Editing a nanobody against a bacterial HEPN domain-containing protein

The target was a bacterial HEPN domain-containing protein: MTAKRITTRKIERTKYVVYLKKAEEFYYTMLEAKNEKRWNAVGLNAIHCAISACDAVLVFHLGLRSSGDDHSDAADLLSTVSNIQDIKQKSKTLANILSKKNLVEYEDRDFLENEAETLIKLTTRFFDWVKSKIGT

The starting binder was this nanobody, numbered sequentially along its chain: QVQLVESGGGLVQAGGSLRLSCAASGSVSRILAVGWYRQAPGKQRDFLAVINSADITNYADSVKGRFTISRDNAKNTAYLQMNSLKVEDTAVYYCAAFVSEQDIREYWGQGTQVTVSS

Folding the sequences together gives this model.
């Protein structure tokens, strides 16, 4: 058996601020959607907040991000950043968030309120952690 | 708009030290992060160090322990203290700033030459 290879793309480390700004925009849009009980929109914005927040950490610390079609690779790549406390726990949180992507984006049913509330909680915890490590 | 001007480059003997400055003017309150880079002849530009507005820093492995990035908010200036310089540190050094405007804009200085002689 061979180890899984993660395709990456080099990004200038100072550009991490672009990804952090995107995460903030998705985060606040998620909260607006929650207030309007738009659970599909909550799910979409939670997923993209988490992806962008992860990319901000990866770019800041490694100068790269995952570039493959499988966004779960971002969680695996995040787990390799060895100088951040709690990285293993937060990578699992990210993986849990991203496991809902197909349900949110492609399933032929609505994302449910209880599913959205769980995702809001996970995404808020993950994004707060990211801001504590690289926030401006 | 932000303008960046590097200074402090020059000729130094191996083992010596230099401090580079990156002075920012214009819309400086919106700067989110400043980075230092270098480009040696015939090579791609290399990242060296970054500092953000919360003073969180990160360094390339090749310079960790020898180079220190810092900033002085009152002077709107970022610094790169370079110690234990080697001939392979010879390059043009650039600073870059990422600035929050309608979107995030990047600005680069003109560069300052650092030459390390043996």
């Amino acid at each position: 058996m061979t180890a899984k290879r993660i395709t990456t793309r080099k990004i200038e480390r100072t550009k991490y601020v672009v990804y952090l700004k995107k995460a903030e925009e998705f985060y606040y849009t998620m909260l607006e959607a929650k207030n309007e009980k738009r659970w599909n929109a909550v799910g979409l914005n939670a997923i993209h907040c988490a992806i962008s927040a992860c990319d901000a950490v990866l770019v800041f610390h490694l100068g790269l991000r995952s570039s493959g079609d499988d966004h779960s690779d971002a969680a695996d790549l995040l787990s390799t950043v060895s100088n951040i406390q709690d990285i293993k726990q937060k990578s699992k949180t990210l993986a849990n968030i991203l496991s809902k992507k197909n349900l949110v984006e492609y399933e032929d049913r609505d994302f449910l309120e209880n599913e959205a509330e769980t995702l809001i909680k996970l995404t808020t915890r993950f994004f707060d952690w990211v801001k504590s490590k690289i926030g401006t | 708009q932000v303008q960046l001007v590097e200074s402090g480059g020059g000729l130094v003997q191996a083992g010596g030290s230099l401090r580079l400055s990156c002075a920012a003017s214009g819309s400086v309150s919106r700067i989110l992060a400043v980075g230092w880079y270098r480009q040696a002849p015939g090579k791609q530009r290399d990242f060296l160090a970054v500092i953000n507005s919360a003073d969180i820093t990160n360094y390339a492995d090749s310079v960790k322990g020898r180079f220190t990035i810092s900033r002085d908010n009152a002077k709107n200036t970022a610094y790169l203290q370079m110690n234990s310089l080697k001939v392979e540190d010879t390059a043009v050094y650039y600073c870059a700033a990422f600035v929050s405007e309608q979107d995030i804009r990047e600005y680069w200085g003109q560069g300052t030459q650092v030459t390390v002689s043996s």

All structures and outcomes here were computed rather than measured, so every effect on binding is a prediction.

The first trial made F98N in the binder's CDR3, where Phe98 had rested against target Thr14, Lys15 and Val17. With this edit, the predicted hold on the target tightened, and the variant became the reference, the design to build on. Asn98 still touched Val17 and hydrogen-bonded to Thr14's side chain and backbone, probably satisfying polar groups that a phenyl ring could not.

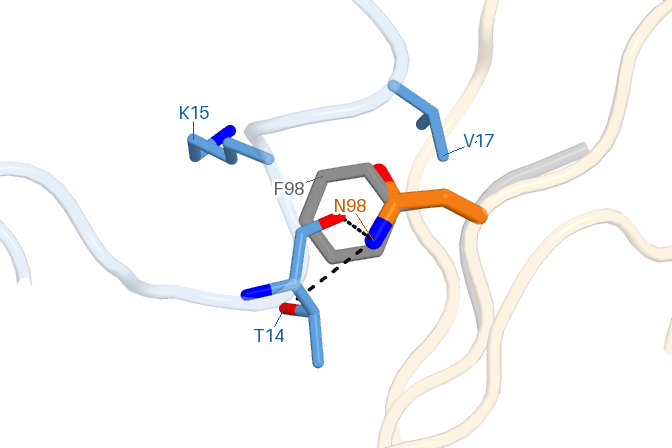
F98N beside target Thr14, Lys15 and Val17, with the old side chain gray, the new one orange and the target's residues blue. In every panel, a dashed line is a polar contact in that particular model; the discussion ignores those that don't recur across predictions.

The second trial paired L32S with N98T. Leu32, in CDR1, had touched target Val17, as had Asn98 alongside its Thr14 bonds. The modeled interaction lost strength against the reference. Thr98 kept those bonds, but Ser32 only grazed the target, and the binder's Tyr37 and Val50 left Thr14. Losing leucine's hydrophobic cover was a plausible cause, though not an isolated one.

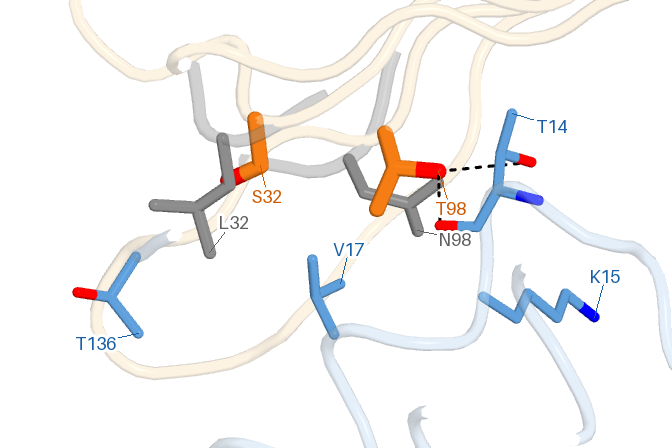
N98T and L32S with target Thr14, Lys15, Val17 and Thr136.

Next, L32F alone replaced that same leucine on target Val17. When the binder took on this edit, its predicted engagement was severely impaired. Phe32 merely brushed target Tyr16, and binder Tyr37 and Val50 again left Thr14. Shape apparently mattered here as well as hydrophobicity.

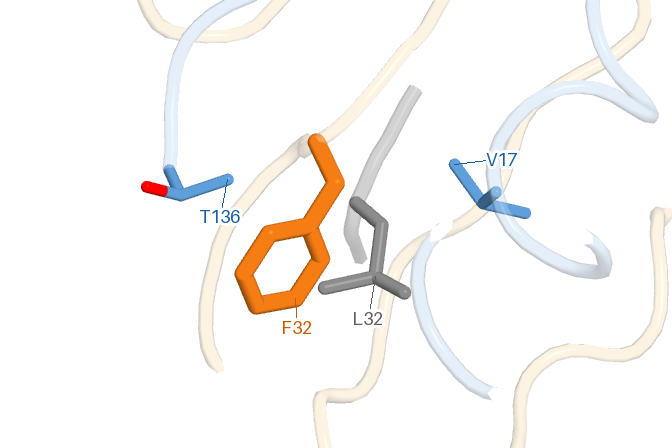
L32F with target Val17 and Thr136.

The fourth trial combined V34I and S53D. Val34 had skimmed target Thr14, and Ser53, in CDR2, had hydrogen-bonded to the backbone of target Thr136. As a result of these edits, predicted affinity increased, and both entered the reference. Ile34 remained peripheral, Asp53 lay against Thr136, and binder Asn98 reached target Lys15. These contacts did not clearly explain the gain.

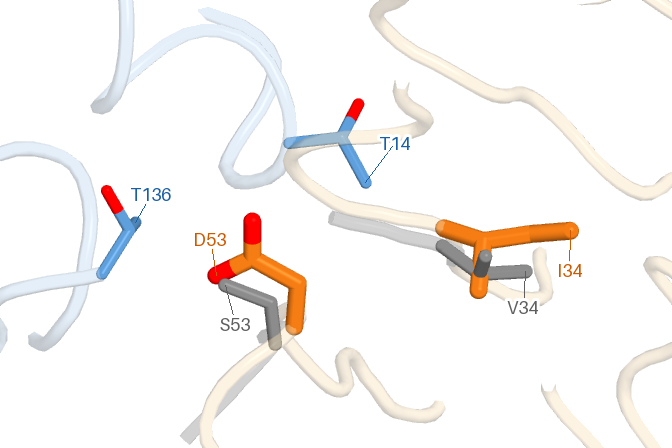
S53D and V34I with target Thr14 and Thr136.

Then came N58Y, Y59N and D103N. Asn58 had hydrogen-bonded to target Arg13 and touched Phe60, Tyr59 had no steady partner, and Asp103 had grazed target Lys21. With these edits, the predicted hold loosened greatly. No reliable binding arrangement emerged; perhaps tyrosine was too bulky for the asparagine's place.

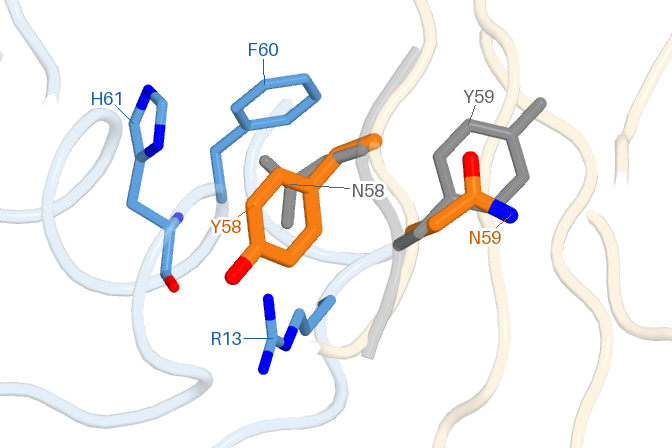
N58Y and Y59N, laid onto the earlier pose, with target Arg13, Phe60 and His61.

The sixth trial made A33V and A54K, at alanines that had touched target Thr14 and Thr136 respectively. The computed interaction lost much strength against the reference. Val33 spanned target Thr14, Tyr16 and Val17, while Lys54 met Gly135 and bonded to Lys131's backbone. However, binder Leu32, Val50 and Asn52 each lost a contact, suggesting that the larger side chains displaced their neighbors.

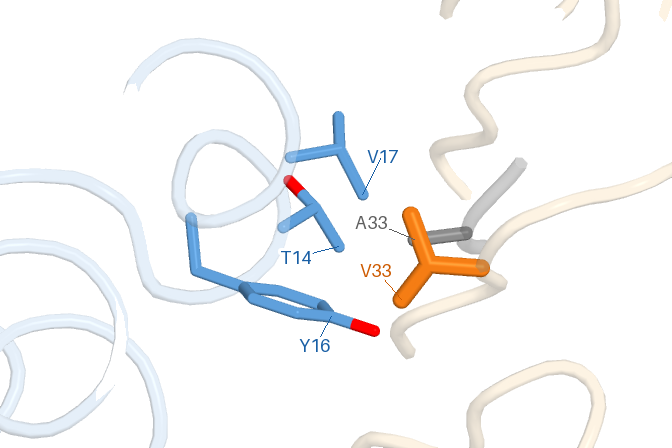
A33V with target Thr14, Tyr16 and Val17.

I34N and N52R followed. Ile34 had scarcely reached target Thr14, whereas Asn52 had touched target Thr136 and hydrogen-bonded to Tyr16 and the backbones of Ile134 and Gly135. Once the binder took these on, its expected engagement was badly impaired. It could not be placed with confidence. Arginine was probably too long to reproduce those bonds, and a polar residue at 34 may have unsettled the nanobody's core.

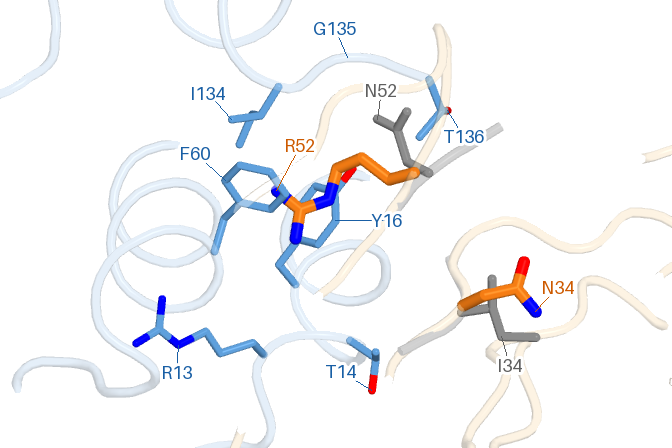
N52R and I34N, laid onto the earlier pose, with target residues including Tyr16, Ile134, Gly135 and Thr136.

The eighth trial brought I56G, N58G and I104L. Ile56 had covered target Phe60 and Ile134, Asn58 had engaged Arg13 and Phe60, and Ile104 had lain across target Val17, Val18 and Lys21. As a result, predicted affinity decreased sharply. The complex had no dependable geometry, plausibly because two glycines stripped the cover from Phe60 and loosened CDR2.

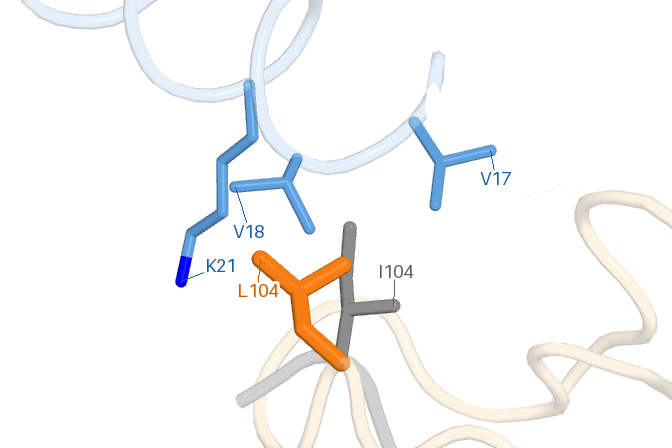
I104L with target Val17, Val18 and Lys21.

I56N, N98L and I104V changed those same two isoleucines along with Asn98, which had bonded to target Thr14 and touched Lys15 and Val17. The modeled interaction was far weaker than the reference's. New contacts could not be assigned, but the edits likely mismatched the chemistry, setting an amide against hydrophobic residues and a hydrocarbon beside a hydroxyl.

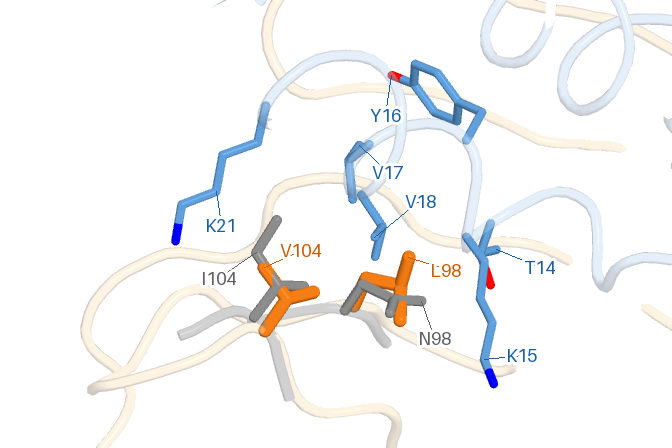
N98L and I104V with target residues including Thr14, Val17, Val18 and Lys21.

The tenth trial made A33V alone, at the alanine touching target Thr14. When the binder took it on, predicted engagement was impaired. Val33 again added target Tyr16 and Val17, but binder Val50 left Thr14, and binder Asn52 let go of Gly135 and Thr136. The extra packing seemingly cost more than it returned.

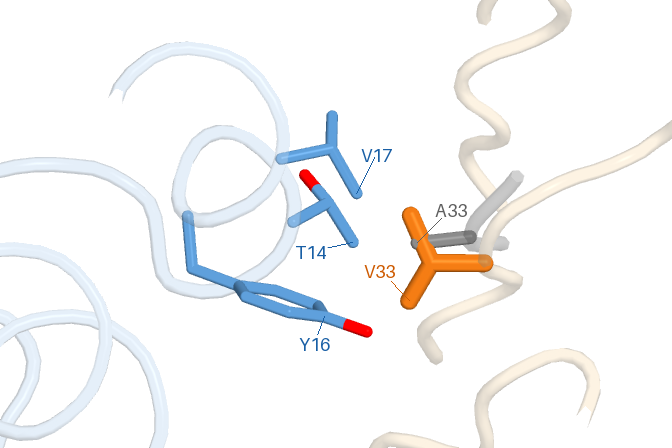
A33V beside target Thr14, Tyr16 and Val17.

Next were V50P, A54V and Y59G. Val50 had sat against target Thr14 and Phe60, Ala54 had met target Thr136, and Tyr59 had lacked a lasting contact. With these edits, the computed hold loosened drastically. The binder's position was uncertain; proline and glycine, both poor strand formers, may have disrupted the support for CDR2.

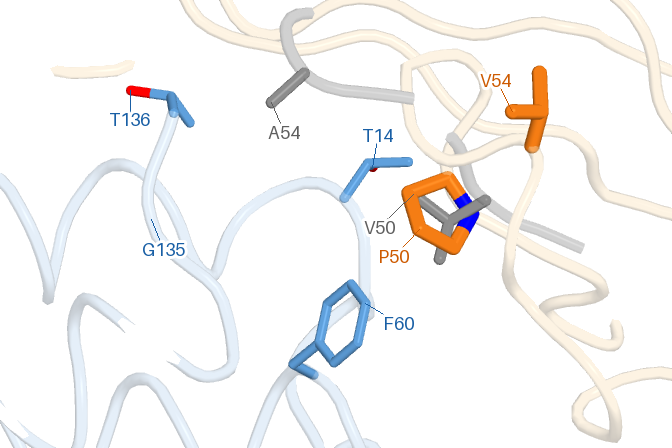
V50P and A54V, laid onto the earlier pose, with target Thr14, Phe60, Gly135 and Thr136.

The twelfth trial combined L32V, G35D and A96R. Leu32 had leaned on target Val17, while Gly35 and Ala96 had just reached target Thr14. The predicted interaction lost a great deal of strength against the reference. No trustworthy placement resulted, possibly because charged side chains had no room where two tiny residues had been.

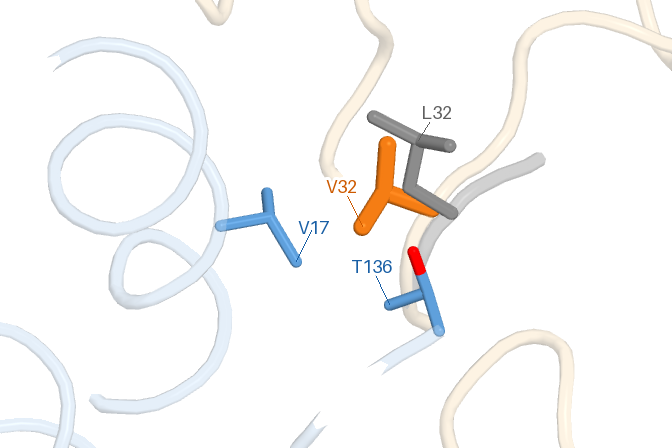
L32V, laid onto the earlier pose, with target Val17 and Thr136.

Then came A33V, A54K and S100L. The alanines had touched target Thr14 and Thr136, and Ser100, in CDR3, had no steady partner. As a result of these edits, predicted affinity increased, and all three joined the reference. Val33 spanned target Thr14, Tyr16 and Val17, Lys54 bonded to Thr136's backbone, and Leu100 lay against target Lys21, presumably along its hydrocarbon stem. Only S100L distinguished this from the sixth trial, so it made the difference in this combination, perhaps by steadying the binder enough for Leu32 and Asn52 to keep their contacts.

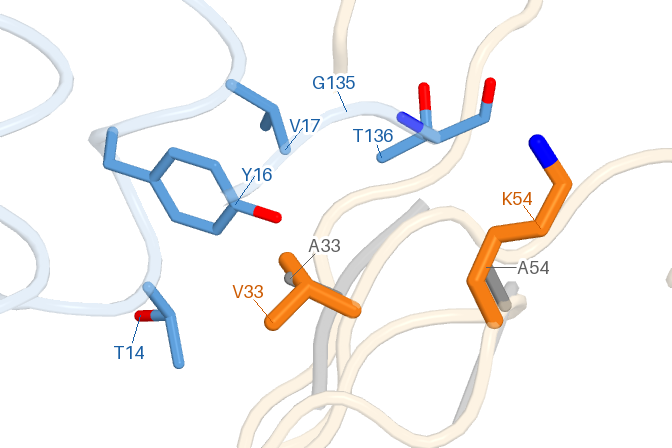
A33V and A54K with target Thr14, Tyr16, Val17, Gly135 and Thr136.

The fourteenth trial made L32I, I56L and N98F. Leu32 and Asn98 had touched target Val17, and Ile56 had covered target Phe60 and Ile134. With these edits, the modeled hold loosened. Those contacts survived, and Phe98 added Thr14 and Lys15, but binder Tyr37 and Asn52 lost bonds to the target's backbone, and Leu100 left Lys21. Altered shapes may have nudged the binder out of register.

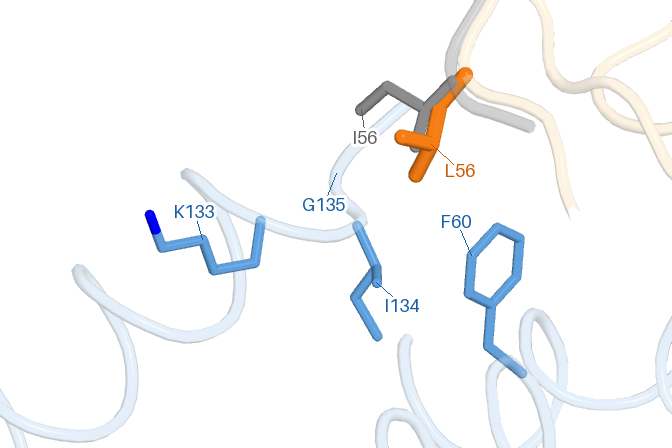
I56L with target Phe60, Lys133, Ile134 and Gly135.

L32T and N58G followed. Leu32 had touched target Val17, while Asn58 had bonded to target Arg13 and His61 and rested on Phe60. When the binder took on this pair, its predicted engagement was greatly impaired. Its placement was unresolved, likely reflecting the combined loss of hydrophobic cover and hydrogen bonds.

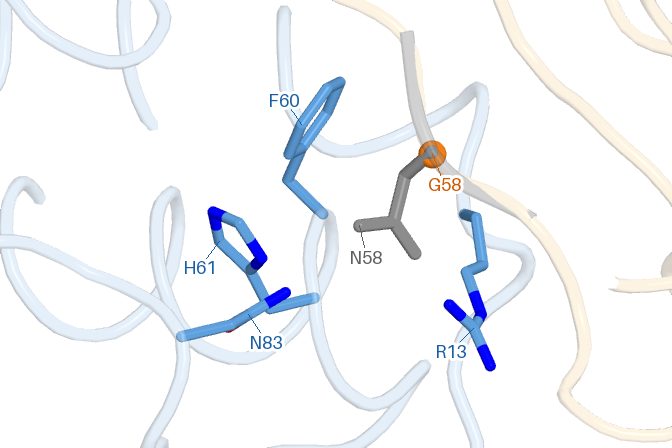
N58G, laid onto the earlier pose, with target Arg13, Phe60, His61 and Asn83.

The best design came from the thirteenth trial and was predicted to bind far better than the start, with a confidently modeled interface. It carried A33V, V34I, S53D, A54K, F98N and S100L: QVQLVESGGGLVQAGGSLRLSCAASGSVSRILVIGWYRQAPGKQRDFLAVINDKDITNYADSVKGRFTISRDNAKNTAYLQMNSLKVEDTAVYYCAANVLEQDIREYWGQGTQVTVSS

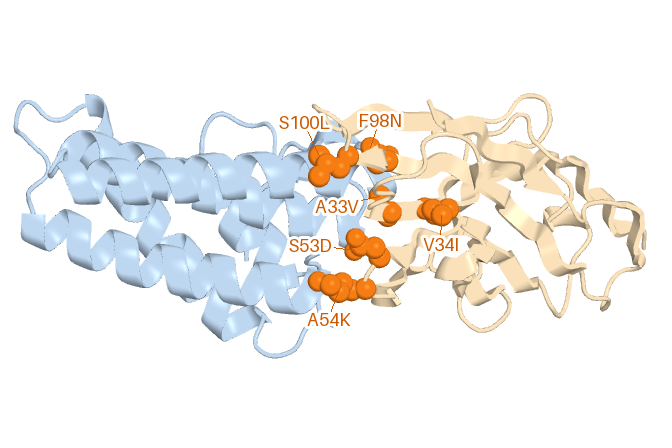
The whole final complex, with the target pale blue, the binder pale orange and side chains that differ from the start as orange spheres.

The predictions favored aliphatic side chains on the target's helix around Val17 and Lys21, supplied by binder Leu32, Leu100 and Ile104, with Ile56 covering target Phe60 and Ile134. They favored compact amides elsewhere: binder Asn52 for target Tyr16 and the C-terminal backbone, Asn58 for target Arg13 and His61, and asparagine over phenylalanine at binder position 98, although its Thr14 bonds were not evident in the final model. Binder Tyr37 and Phe47 engaged target Glu12 through Thr14, while binder Arg45 and Glu106 formed salt bridges with Glu12 and Lys15; these binder residues were never edited.

The predictions disfavored an aromatic ring at binder position 32, and Val33 unless Lys54 and Leu100 both accompanied it. Less certainly, because the edits came in groups, they argued against replacing Asn52, Ile56 or Asn58, putting glycine or proline in CDR2, and crowding charges beside target Thr14. Above all, they favored added contacts that left the existing hydrogen bonds to the target's backbone largely intact.